Researcher: The target is a CooT family nickel-binding protein from Thermoplasmata, and the site is a patch of strands and adjoining loops. The binder is an antibody Fv, numbered sequentially along each chain.

Target: MCEFTVYVDGHEDSDIVATSVIKTVVKPDCIVLMNTAGKVVKVPNARITKVDTIMTELILETCEA

Starting binder: VH: EVKLVESGGGLVKPGGSLKLSCAASGFTFSSSWMSWVRQSPEKRLEWVAEVTSLKSYTYYPDTVTGRFTISRDNAKNILYLEMSSLRSEDTAMYYCTRIYLGNKVLIGMDYWGQGTLVTVSA VL: DILLTQSPASLSASVGETVTITCRASENIALALAWYQQKQGKSPQLLVYNADELLEGVPSRFSGSGSDTQFSLKINTLQPEDFGTYYCQHDFTQPLTFGGGTKLEIK

Predicted complex (target, then binder):
């Protein structure tokens, strides 16, 4: 079982947007994250730049126009 | 301070058309997802349109799909709702809403304008 | 479409009392439930998102709870400014829908 820590636009503790994430859905307008408790977090205008299964980390970057 | 000011409401006959505007200030409009929510005379709330930032994807419930069009002008900080084929059940106060982005995460509709009244009556 | 059923439809209470209002979803919406307050003659205002998260600036006497299909908003020690109508709303799937409202009146 992999429970991911998710970062947005950086890799510092202050960049964490969700922890214990077990489900990630990539949509055209956002990335949807769901944790072990069923809490849903939506990160708009973002893409996945790194999936690290060893460290159980997911790195997102927001898109700019 | 955040401001959303709706305009363009009025009395219209069934089958008619109307275009609502929402002037936005006090925040970065182009980065915000925006929506329209209406409130009937019976005080029921219904979400009727949403537009995302950046690529401006649009979403509608079945009750208005094909009749309503949401759009935005990021240069003028104006949100629009074009309504056609209006029916008596479209009578409502129409609110412009901002979807709050807290720490890069969508939160909810934290700011609503004062509303503009649309009355559809023969 | 996901139906949100609020109860009670109205209730009377005195300043200083503690009240609880409920919202039932017709399908499992996990924690994707928000609460809004609408005072007489005003626009709705967001209080709670993700079932139990208070928006910054909302007094701590408000608390949300619940998951899946059953949700509650609790208001401890009612203040005069708390009277109005409360709506639940989900954003689990489209269309986004609101509950029918609970009118909280001063007794």
């Amino acid at each position: 079982m992999c429970e991911f820590t998710v970062y947005v636009d950086g890799h510092e503790d202050s960049d964490i947007v969700a922890t214990s994430v077990i489900k990630t859905v990539v949509k055209p307008d956002c990335i949807v994250l769901m944790n072990t408790a069923g809490k849903v977090v939506k990160v708009p205008n973002a893409r996945i730049t790194k999936v690290d299964t060893i460290m159980t980390e997911l790195i997102l970057e927001t898109c700019e126009a | 301070e955040v401001k959303l000011v709706e305009s363009g409401g009025g009395l219209v006959k069934p089958g008619g058309s109307l275009k609502l505007s929402c002037a936005a200030s006090g925040f970065t409009f182009s980065s915000s997802w925006m929506s329209w929510v209406r409130q009937s005379p019976e005080k029921r709330l219904e979400w009727v349109a949403e537009v995302t930032s950046l690529k401006s994807y649009t979403y509608y419930p079945d009750t208005v799909t094909g009749r309503f069009t949401i759009s935005r002008d990021n240069a003028k900080n104006i949100l629009y709702l074009e309504m056609s084929s209006l029916r008596s059940e479209d009578t409502a106060m129409y609110y412009c809403t901002r979807i709050y982005l807290g720490n890069k995460v969508l939160i909810g509709m934290d700011y609503w304008g004062q509303g503009t009244l649309v009355t559809v009556s023969a | 479409d996901i139906l949100l059923t609020q109860s009670p439809a109205s209730l009377s209470a005195s300043v200083g009392e503690t009240v609880t209002i409920t919202c039932r979803a017709s399908e499992n919406i996990a924690l994707a439930l928000a609460w809004y307050q609408q005072k007489q003659g005003k626009s709705p205002q967001l209080l709670v998102y993700n079932a139990d998260e208070l928006l910054e600036g909302v007094p701590s006497r408000f608390s949300g709870s619940g998951s899946d299909t059953q949700f509650s908003l609790k208001i401890n020690t009612l203040q005069p400014e708390d009277f109005g109508t409360y709506y639940c709303q989900h954003d689990f799937t489209q269309p986004l829908t609101f509950g029918g409202g609970t009118k909280l009146e001063i007794k």

Modeller: All structures and binding effects here are computed predictions, not experimental findings.

Researcher: VH Lys104 touches target Val8 and pairs with Asp9, while VL Ala30, Leu31 and Glu53 cover target Gly38 and Lys39. What happens to binding with VH Lys104 to Asp plus VL Ala30 to Arg, Leu31 to Ile and Glu53 to Asp?

Modeller: It likely goes down. No reliable complex emerges, but replacing a salt bridge with two facing acids may contribute.

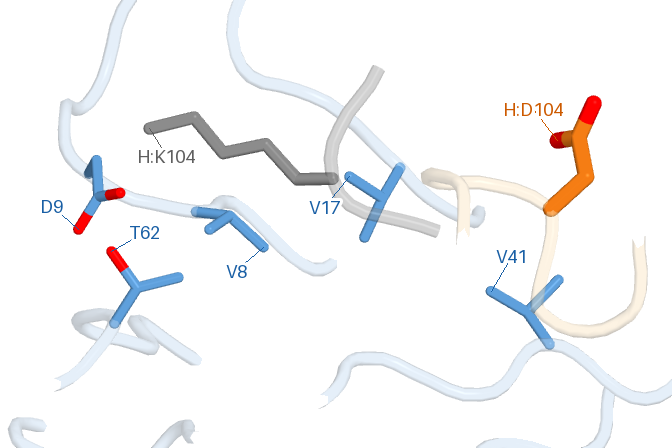
VH Lys104 to Asp overlaid on the earlier pose, with the old side chain gray, the new orange, and target residues including Val8 and Asp9 blue. Only one of the repeated predictions is pictured each time, with dashes for its possible hydrogen bonds; the text follows the consensus of the predictions, so the two can differ.

Researcher: VH Tyr59 hydrogen-bonds to target Asp29, and VH Leu106 lies against target Lys42 and Pro44, pairing backbones with the lysine. How does binding shift with Tyr59 to Leu and Leu106 to Gln?

Modeller: It shifts sharply downward in the prediction. The geometry is uncertain, though losing a hydroxyl and making a nonpolar contact polar could both hurt.

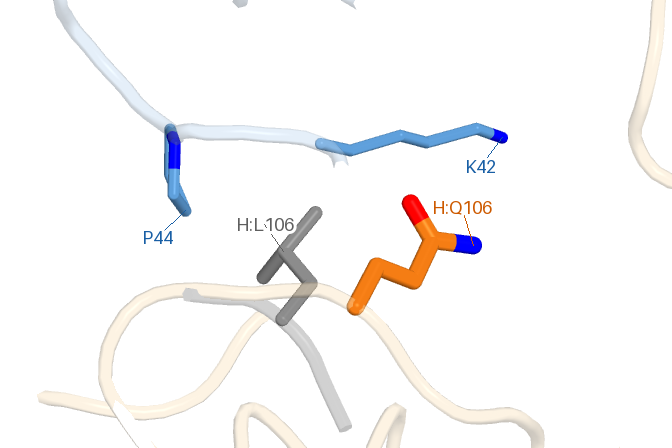
VH Leu106 to Gln beside target Lys42 and Pro44.

Researcher: VH Trp33 touches target Asp29, Cys30 and Pro44; VH Leu54, target Asn45, Cys63 and Ala65; VH Tyr57, target Pro28 and Asp29. Is a variant with VH Trp33 to Asp, Leu54 to Thr, Tyr57 to Phe and Lys104 to Arg worth pursuing?

Modeller: No, predicted binding is far worse, without a dependable pose. One suspect is the acid replacing a broad ring beside target Asp29.

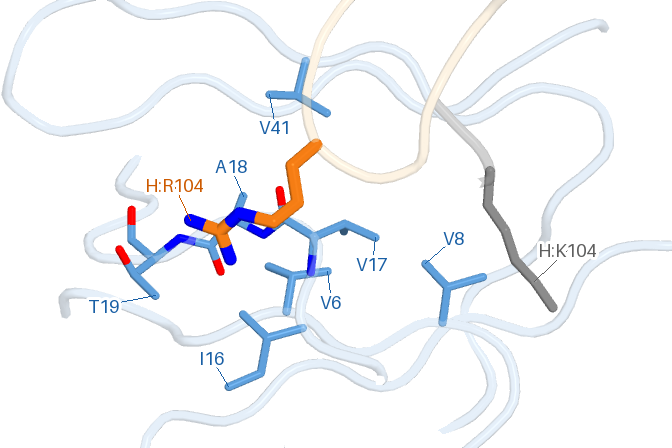
VH Lys104 to Arg overlaid on the earlier pose, near target Val8 and Val17.

Researcher: VH Ser53 hydrogen-bonds to target Asn45, and VH Val105 meets target Val17 and Val41. Say we make VH Ser53 to Trp, Tyr57 to Val, Tyr59 to His and Val105 to Arg. Gain, loss, or no real change?

Modeller: A large predicted loss. Placement is unclear, but arginine plausibly suits those valines poorly, and tryptophan may crowd the asparagine.

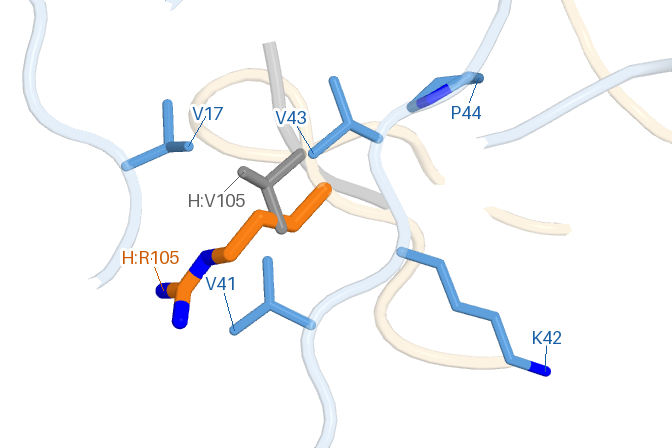
VH Val105 to Arg near target Val17 and Val41.

Researcher: Up, down, or flat for VH Ser53 to Arg, Leu54 to Met, Tyr57 to Met and Tyr59 to Asp, in the loop touching target Asp29 and Asn45?

Modeller: Predicted binding is far down, with no settled arrangement. Two hydrogen-bonding side chains change, and the new acid may repel target Asp29.

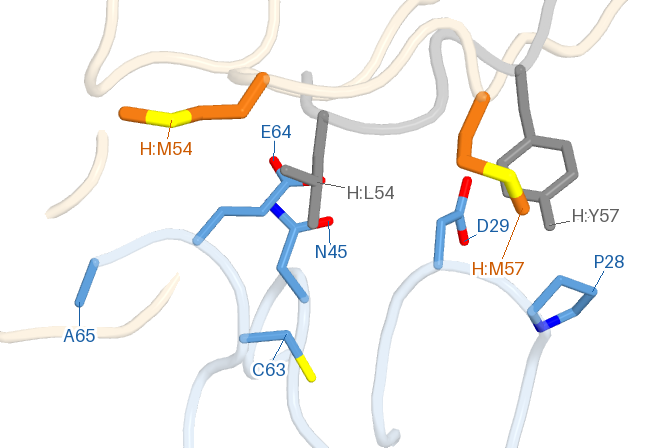
VH Leu54 to Met and Tyr57 to Met near target Pro28, Asp29 and Asn45.

Researcher: VL Leu31 rests against target Gly38 and Lys39. What happens with Leu31 to Gln?

Modeller: Binding likely goes up substantially, making this the current lead. Glutamine keeps both contacts and adds a backbone-to-backbone hydrogen bond with target Gly38. The VL Asn50 backbone gains a bond to target Lys39, though VL Glu53 loses its packing there. A polar side chain may let the loop settle better beside the lysine.

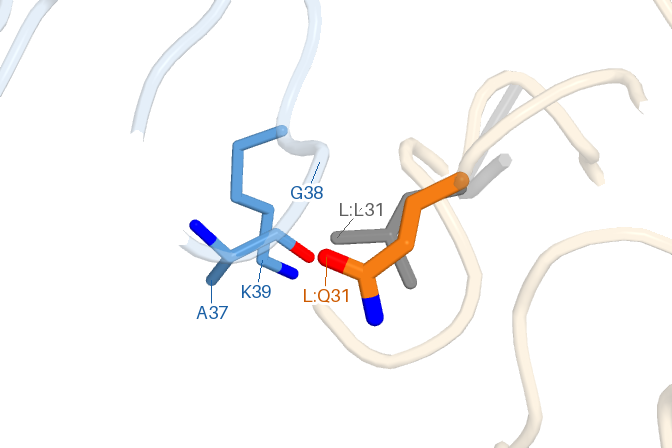
VL Leu31 to Gln beside target Gly38 and Lys39.

Researcher: From that position against target Gly38 and Lys39, how does binding shift with VL Gln31 to Asp?

Modeller: Steeply downward, by prediction, despite the nearby positive charge. No trustworthy structure explains it; aspartate may be too short, or crowd the binder's other acids.

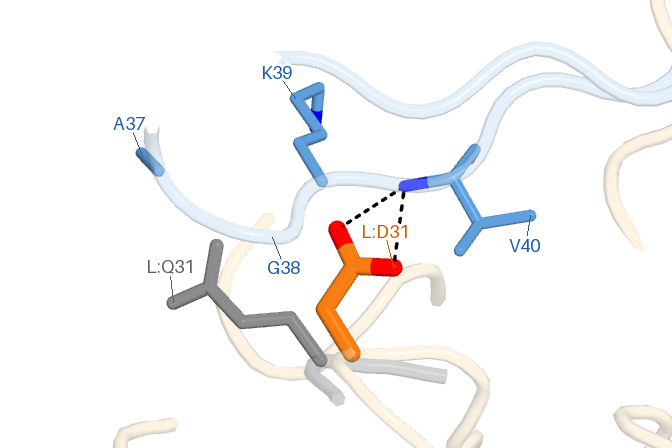
VL Gln31 to Asp beside target Gly38 and Lys39.

Researcher: VL Asp91 holds target Lys42 through a salt bridge and a backbone hydrogen bond. Is VL Asp91 to Trp worth pursuing alongside VH Leu54 to Phe, Tyr57 to Phe and Leu106 to Asp?

Modeller: No, it is expected to bind much worse. The pose is unresolved, but target Lys42 presumably loses both its original charge partner and its nonpolar cover.

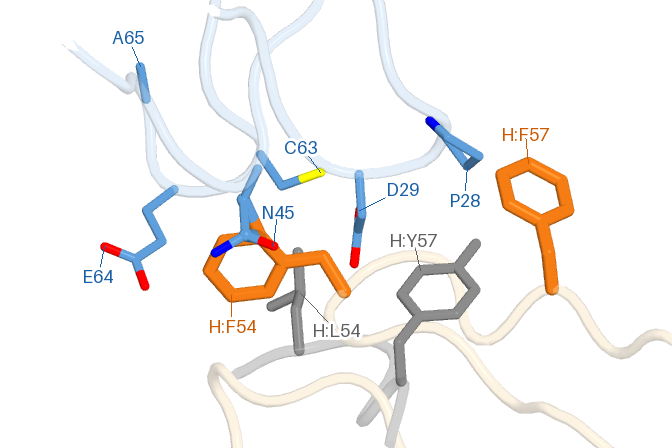
VH Leu54 to Phe and Tyr57 to Phe near target Pro28, Asp29 and Asn45.

Researcher: VH Leu101 touches target Pro44, and VL Ala30 touches target Gly38. Say we make Leu101 to Gln and Ala30 to Gln. Gain, loss, or neither?

Modeller: A predicted gain, and both join the current lead. Each keeps its contact, while VL Gln31 gains a hydrogen bond to target Lys39. That bond may explain the benefit, though neither mutation is isolated.

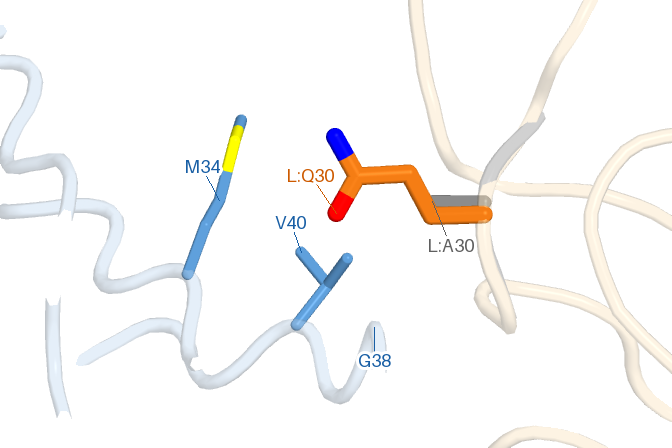
VL Ala30 to Gln near target Met34, Gly38 and Val40.

Researcher: Up, down, or flat for VH Ser53 to Asp, Tyr59 to Asn and Leu106 to Phe with VL Gln31 to Asn? The existing residues bond to target Asn45, Asp29, Lys42, Gly38 and Lys39.

Modeller: Far down in modelled binding, with no convincing placement. The shorter asparagines may not reach their partners.

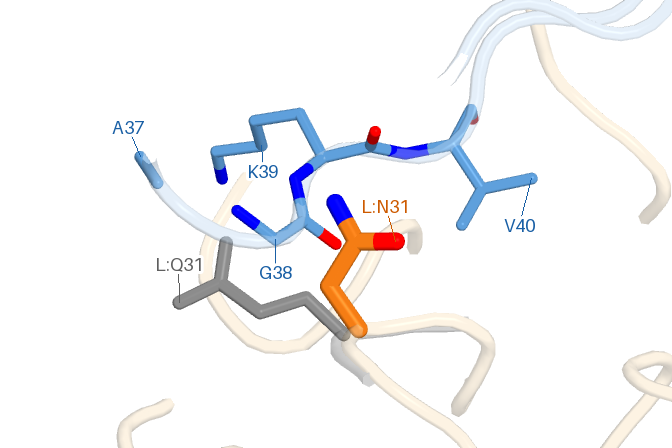
VL Gln31 to Asn overlaid on the earlier pose, beside target Gly38 and Lys39.

Researcher: What happens with VH Tyr57 to Arg and Gln101 to Ile, plus VL Gln30 to Ala and Gln31 to Lys? These positions touch target Pro28, Asp29, Pro44, Gly38 and Lys39.

Modeller: Binding likely goes down. Arginine gains a salt bridge to target Asp29 and a bond to Pro28's backbone, but target Lys39 loses hydrogen bonds from VL positions 31 and 50, and VH Trp33 leaves target Cys30. Lysine facing lysine may help outweigh the gains.

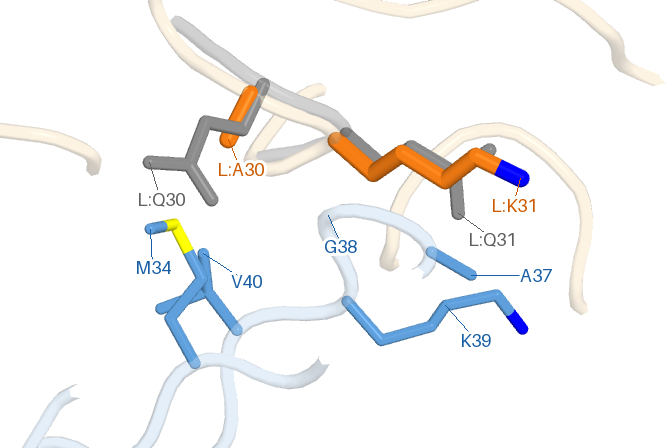
VL Gln31 to Lys and Gln30 to Ala near target Gly38 and Lys39.

Researcher: How does binding shift with VL Asp91 to Glu, at the salt bridge to target Lys42?

Modeller: It is predicted to shift downward. The backbone bond survives, but the salt bridge disappears, as does VL Gln31's bond to target Lys39. The extra methylene apparently misplaces the charge.

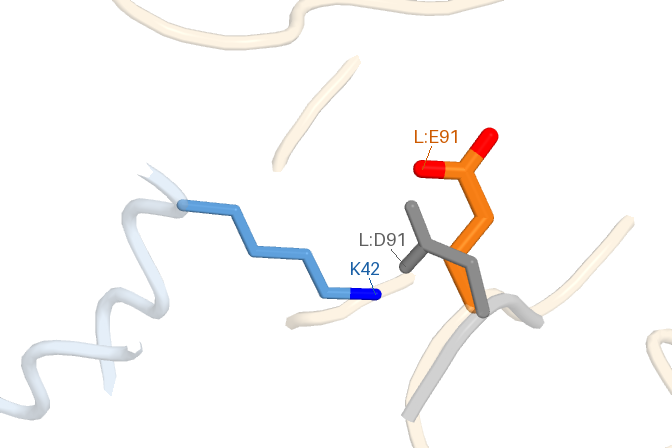
VL Asp91 to Glu beside target Lys42.

Researcher: VL Gln30 touches target Gly38, and VL Glu53 pairs with target Lys39. Is Gln30 to Val with Glu53 to Asn worth pursuing?

Modeller: No, computed binding is much worse. The structure is uncertain, but neutral asparagine cannot keep that salt bridge, and branched valine might disturb its own loop.

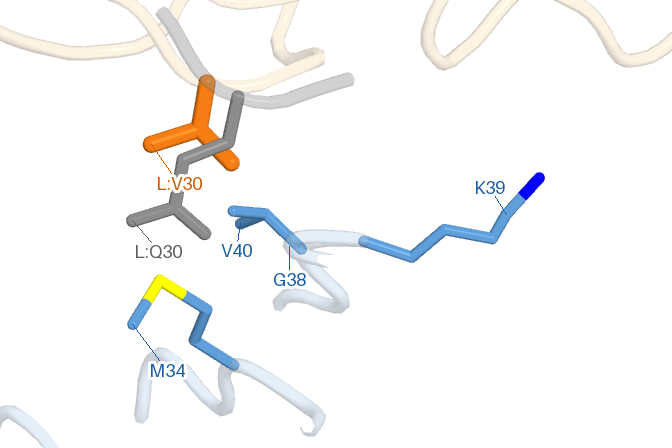
VL Gln30 to Val near target Gly38 and Val40.

Researcher: Say we make VH Ser53 to Val and Leu106 to Ile, at the contacts with target Asn45, Lys42 and Pro44. Gain, loss, or neither?

Modeller: A large predicted loss. Isoleucine retains leucine's contacts, while valine touches target Asn45 without hydrogen bonding. The missing hydroxyl is a plausible cause, though isoleucine's shape could also matter.

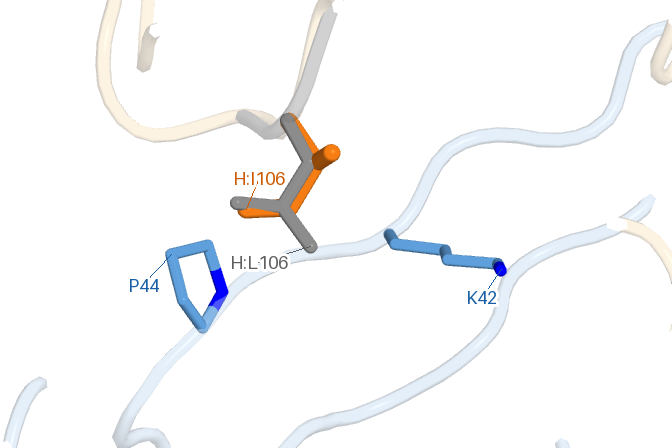
VH Leu106 to Ile beside target Lys42 and Pro44.

Researcher: Up, down, or flat for VH Trp33 to Tyr and Leu54 to Ile, with VL Asn50 to Gln and Glu53 to Asp? The VH pair touches target Asp29, Cys30, Pro44, Asn45 and Cys63; the VL pair, target Lys39 and Val40.

Modeller: Up in predicted binding, so all four enter the current lead. Tyrosine gives up target Cys30 but hydrogen-bonds to Asp29's backbone and side chain. Isoleucine trades target Cys63 for Glu64 and Ala65. Glutamine keeps both hydrogen bonds and moves its packing from target Lys39 to Val40, while aspartate preserves the salt bridge. The added bonds may help, but the credit cannot be divided.

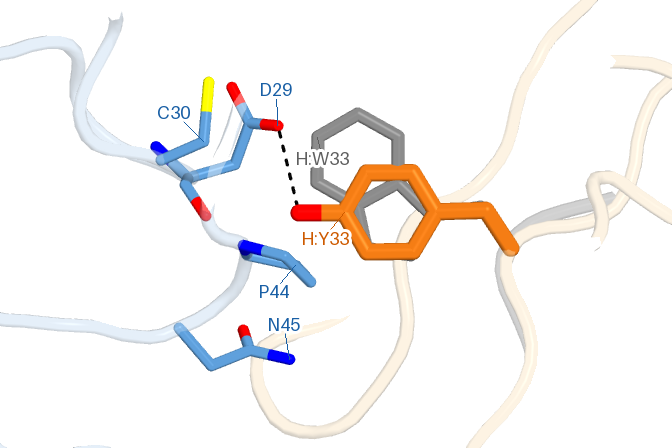
VH Trp33 to Tyr near target Asp29, Cys30 and Pro44.

Researcher: VH Ser31 and VL Thr93 make no lasting target contact. What happens with Ser31 to Lys and Thr93 to Asp?

Modeller: Binding likely stays put, and neither is kept. Lysine reaches target Glu64 and aspartate grazes target Lys27, probably too peripherally to matter.

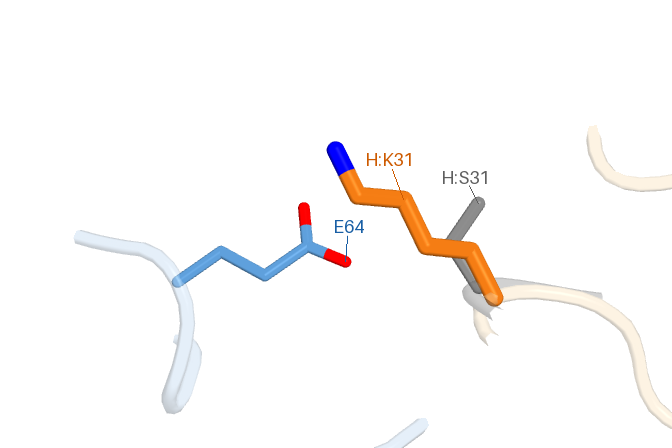
VH Ser31 to Lys beside target Glu64.

Researcher: VH Thr52 touches target Asp29, and VL Phe92 touches target Val40. How does binding shift with VH Thr52 to Lys, Ile54 to Leu and Leu106 to Met, plus VL Phe92 to Met?

Modeller: Strongly downward in the prediction, with no credible pose to explain why. Lysine may be too long despite its complementary charge, and flexible methionines may pack less snugly.

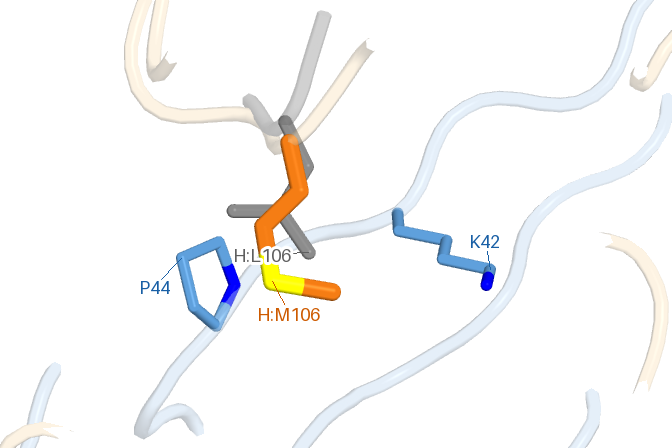
VH Leu106 to Met beside target Lys42 and Pro44.

Researcher: Which design comes out best?

Modeller: The one carrying VH Tyr33, Ile54 and Gln101 with VL Gln30, Gln31, Gln50 and Asp53. It is predicted to bind far better than the start, with a confidently modelled interface.

Final binder: VH: EVKLVESGGGLVKPGGSLKLSCAASGFTFSSSYMSWVRQSPEKRLEWVAEVTSIKSYTYYPDTVTGRFTISRDNAKNILYLEMSSLRSEDTAMYYCTRIYQGNKVLIGMDYWGQGTLVTVSA VL: DILLTQSPASLSASVGETVTITCRASENIQQALAWYQQKQGKSPQLLVYQADDLLEGVPSRFSGSGSDTQFSLKINTLQPEDFGTYYCQHDFTQPLTFGGGTKLEIK

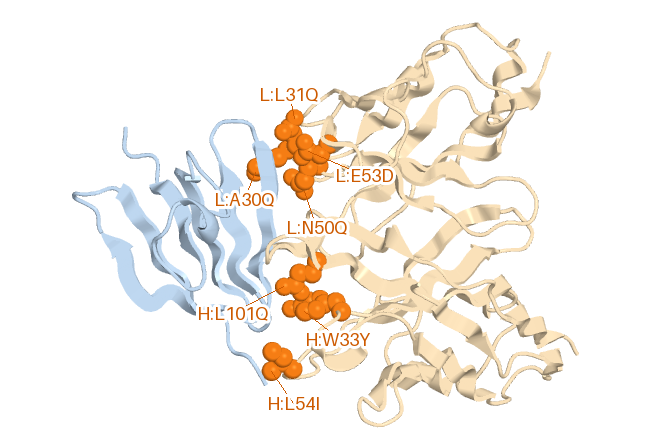
The final complex, with the target pale blue, the binder pale orange and the mutated side chains as orange spheres.

Researcher: What does this target want from a binder?

Modeller: The predictions favor hydrogen bonds along target Gly38 to Lys42, with well-placed acids facing both lysines. Single mutations give the clearest evidence: glutamine beats leucine or aspartate at VL 31, and aspartate beats glutamate at VL 91.

Grouped mutations suggest, less firmly, keeping an acid at VL 53, tyrosines at VH 33 and 59 for target Asp29, and serine at VH 53 for target Asn45. They also favor VH Lys104 beside target Asp9, with nonpolar VH Val105 and Leu106 over the target's valines and Pro44. They argue against introducing like-charge pairs, removing bonded hydroxyls, or assuming that a similar side chain will fit equally well.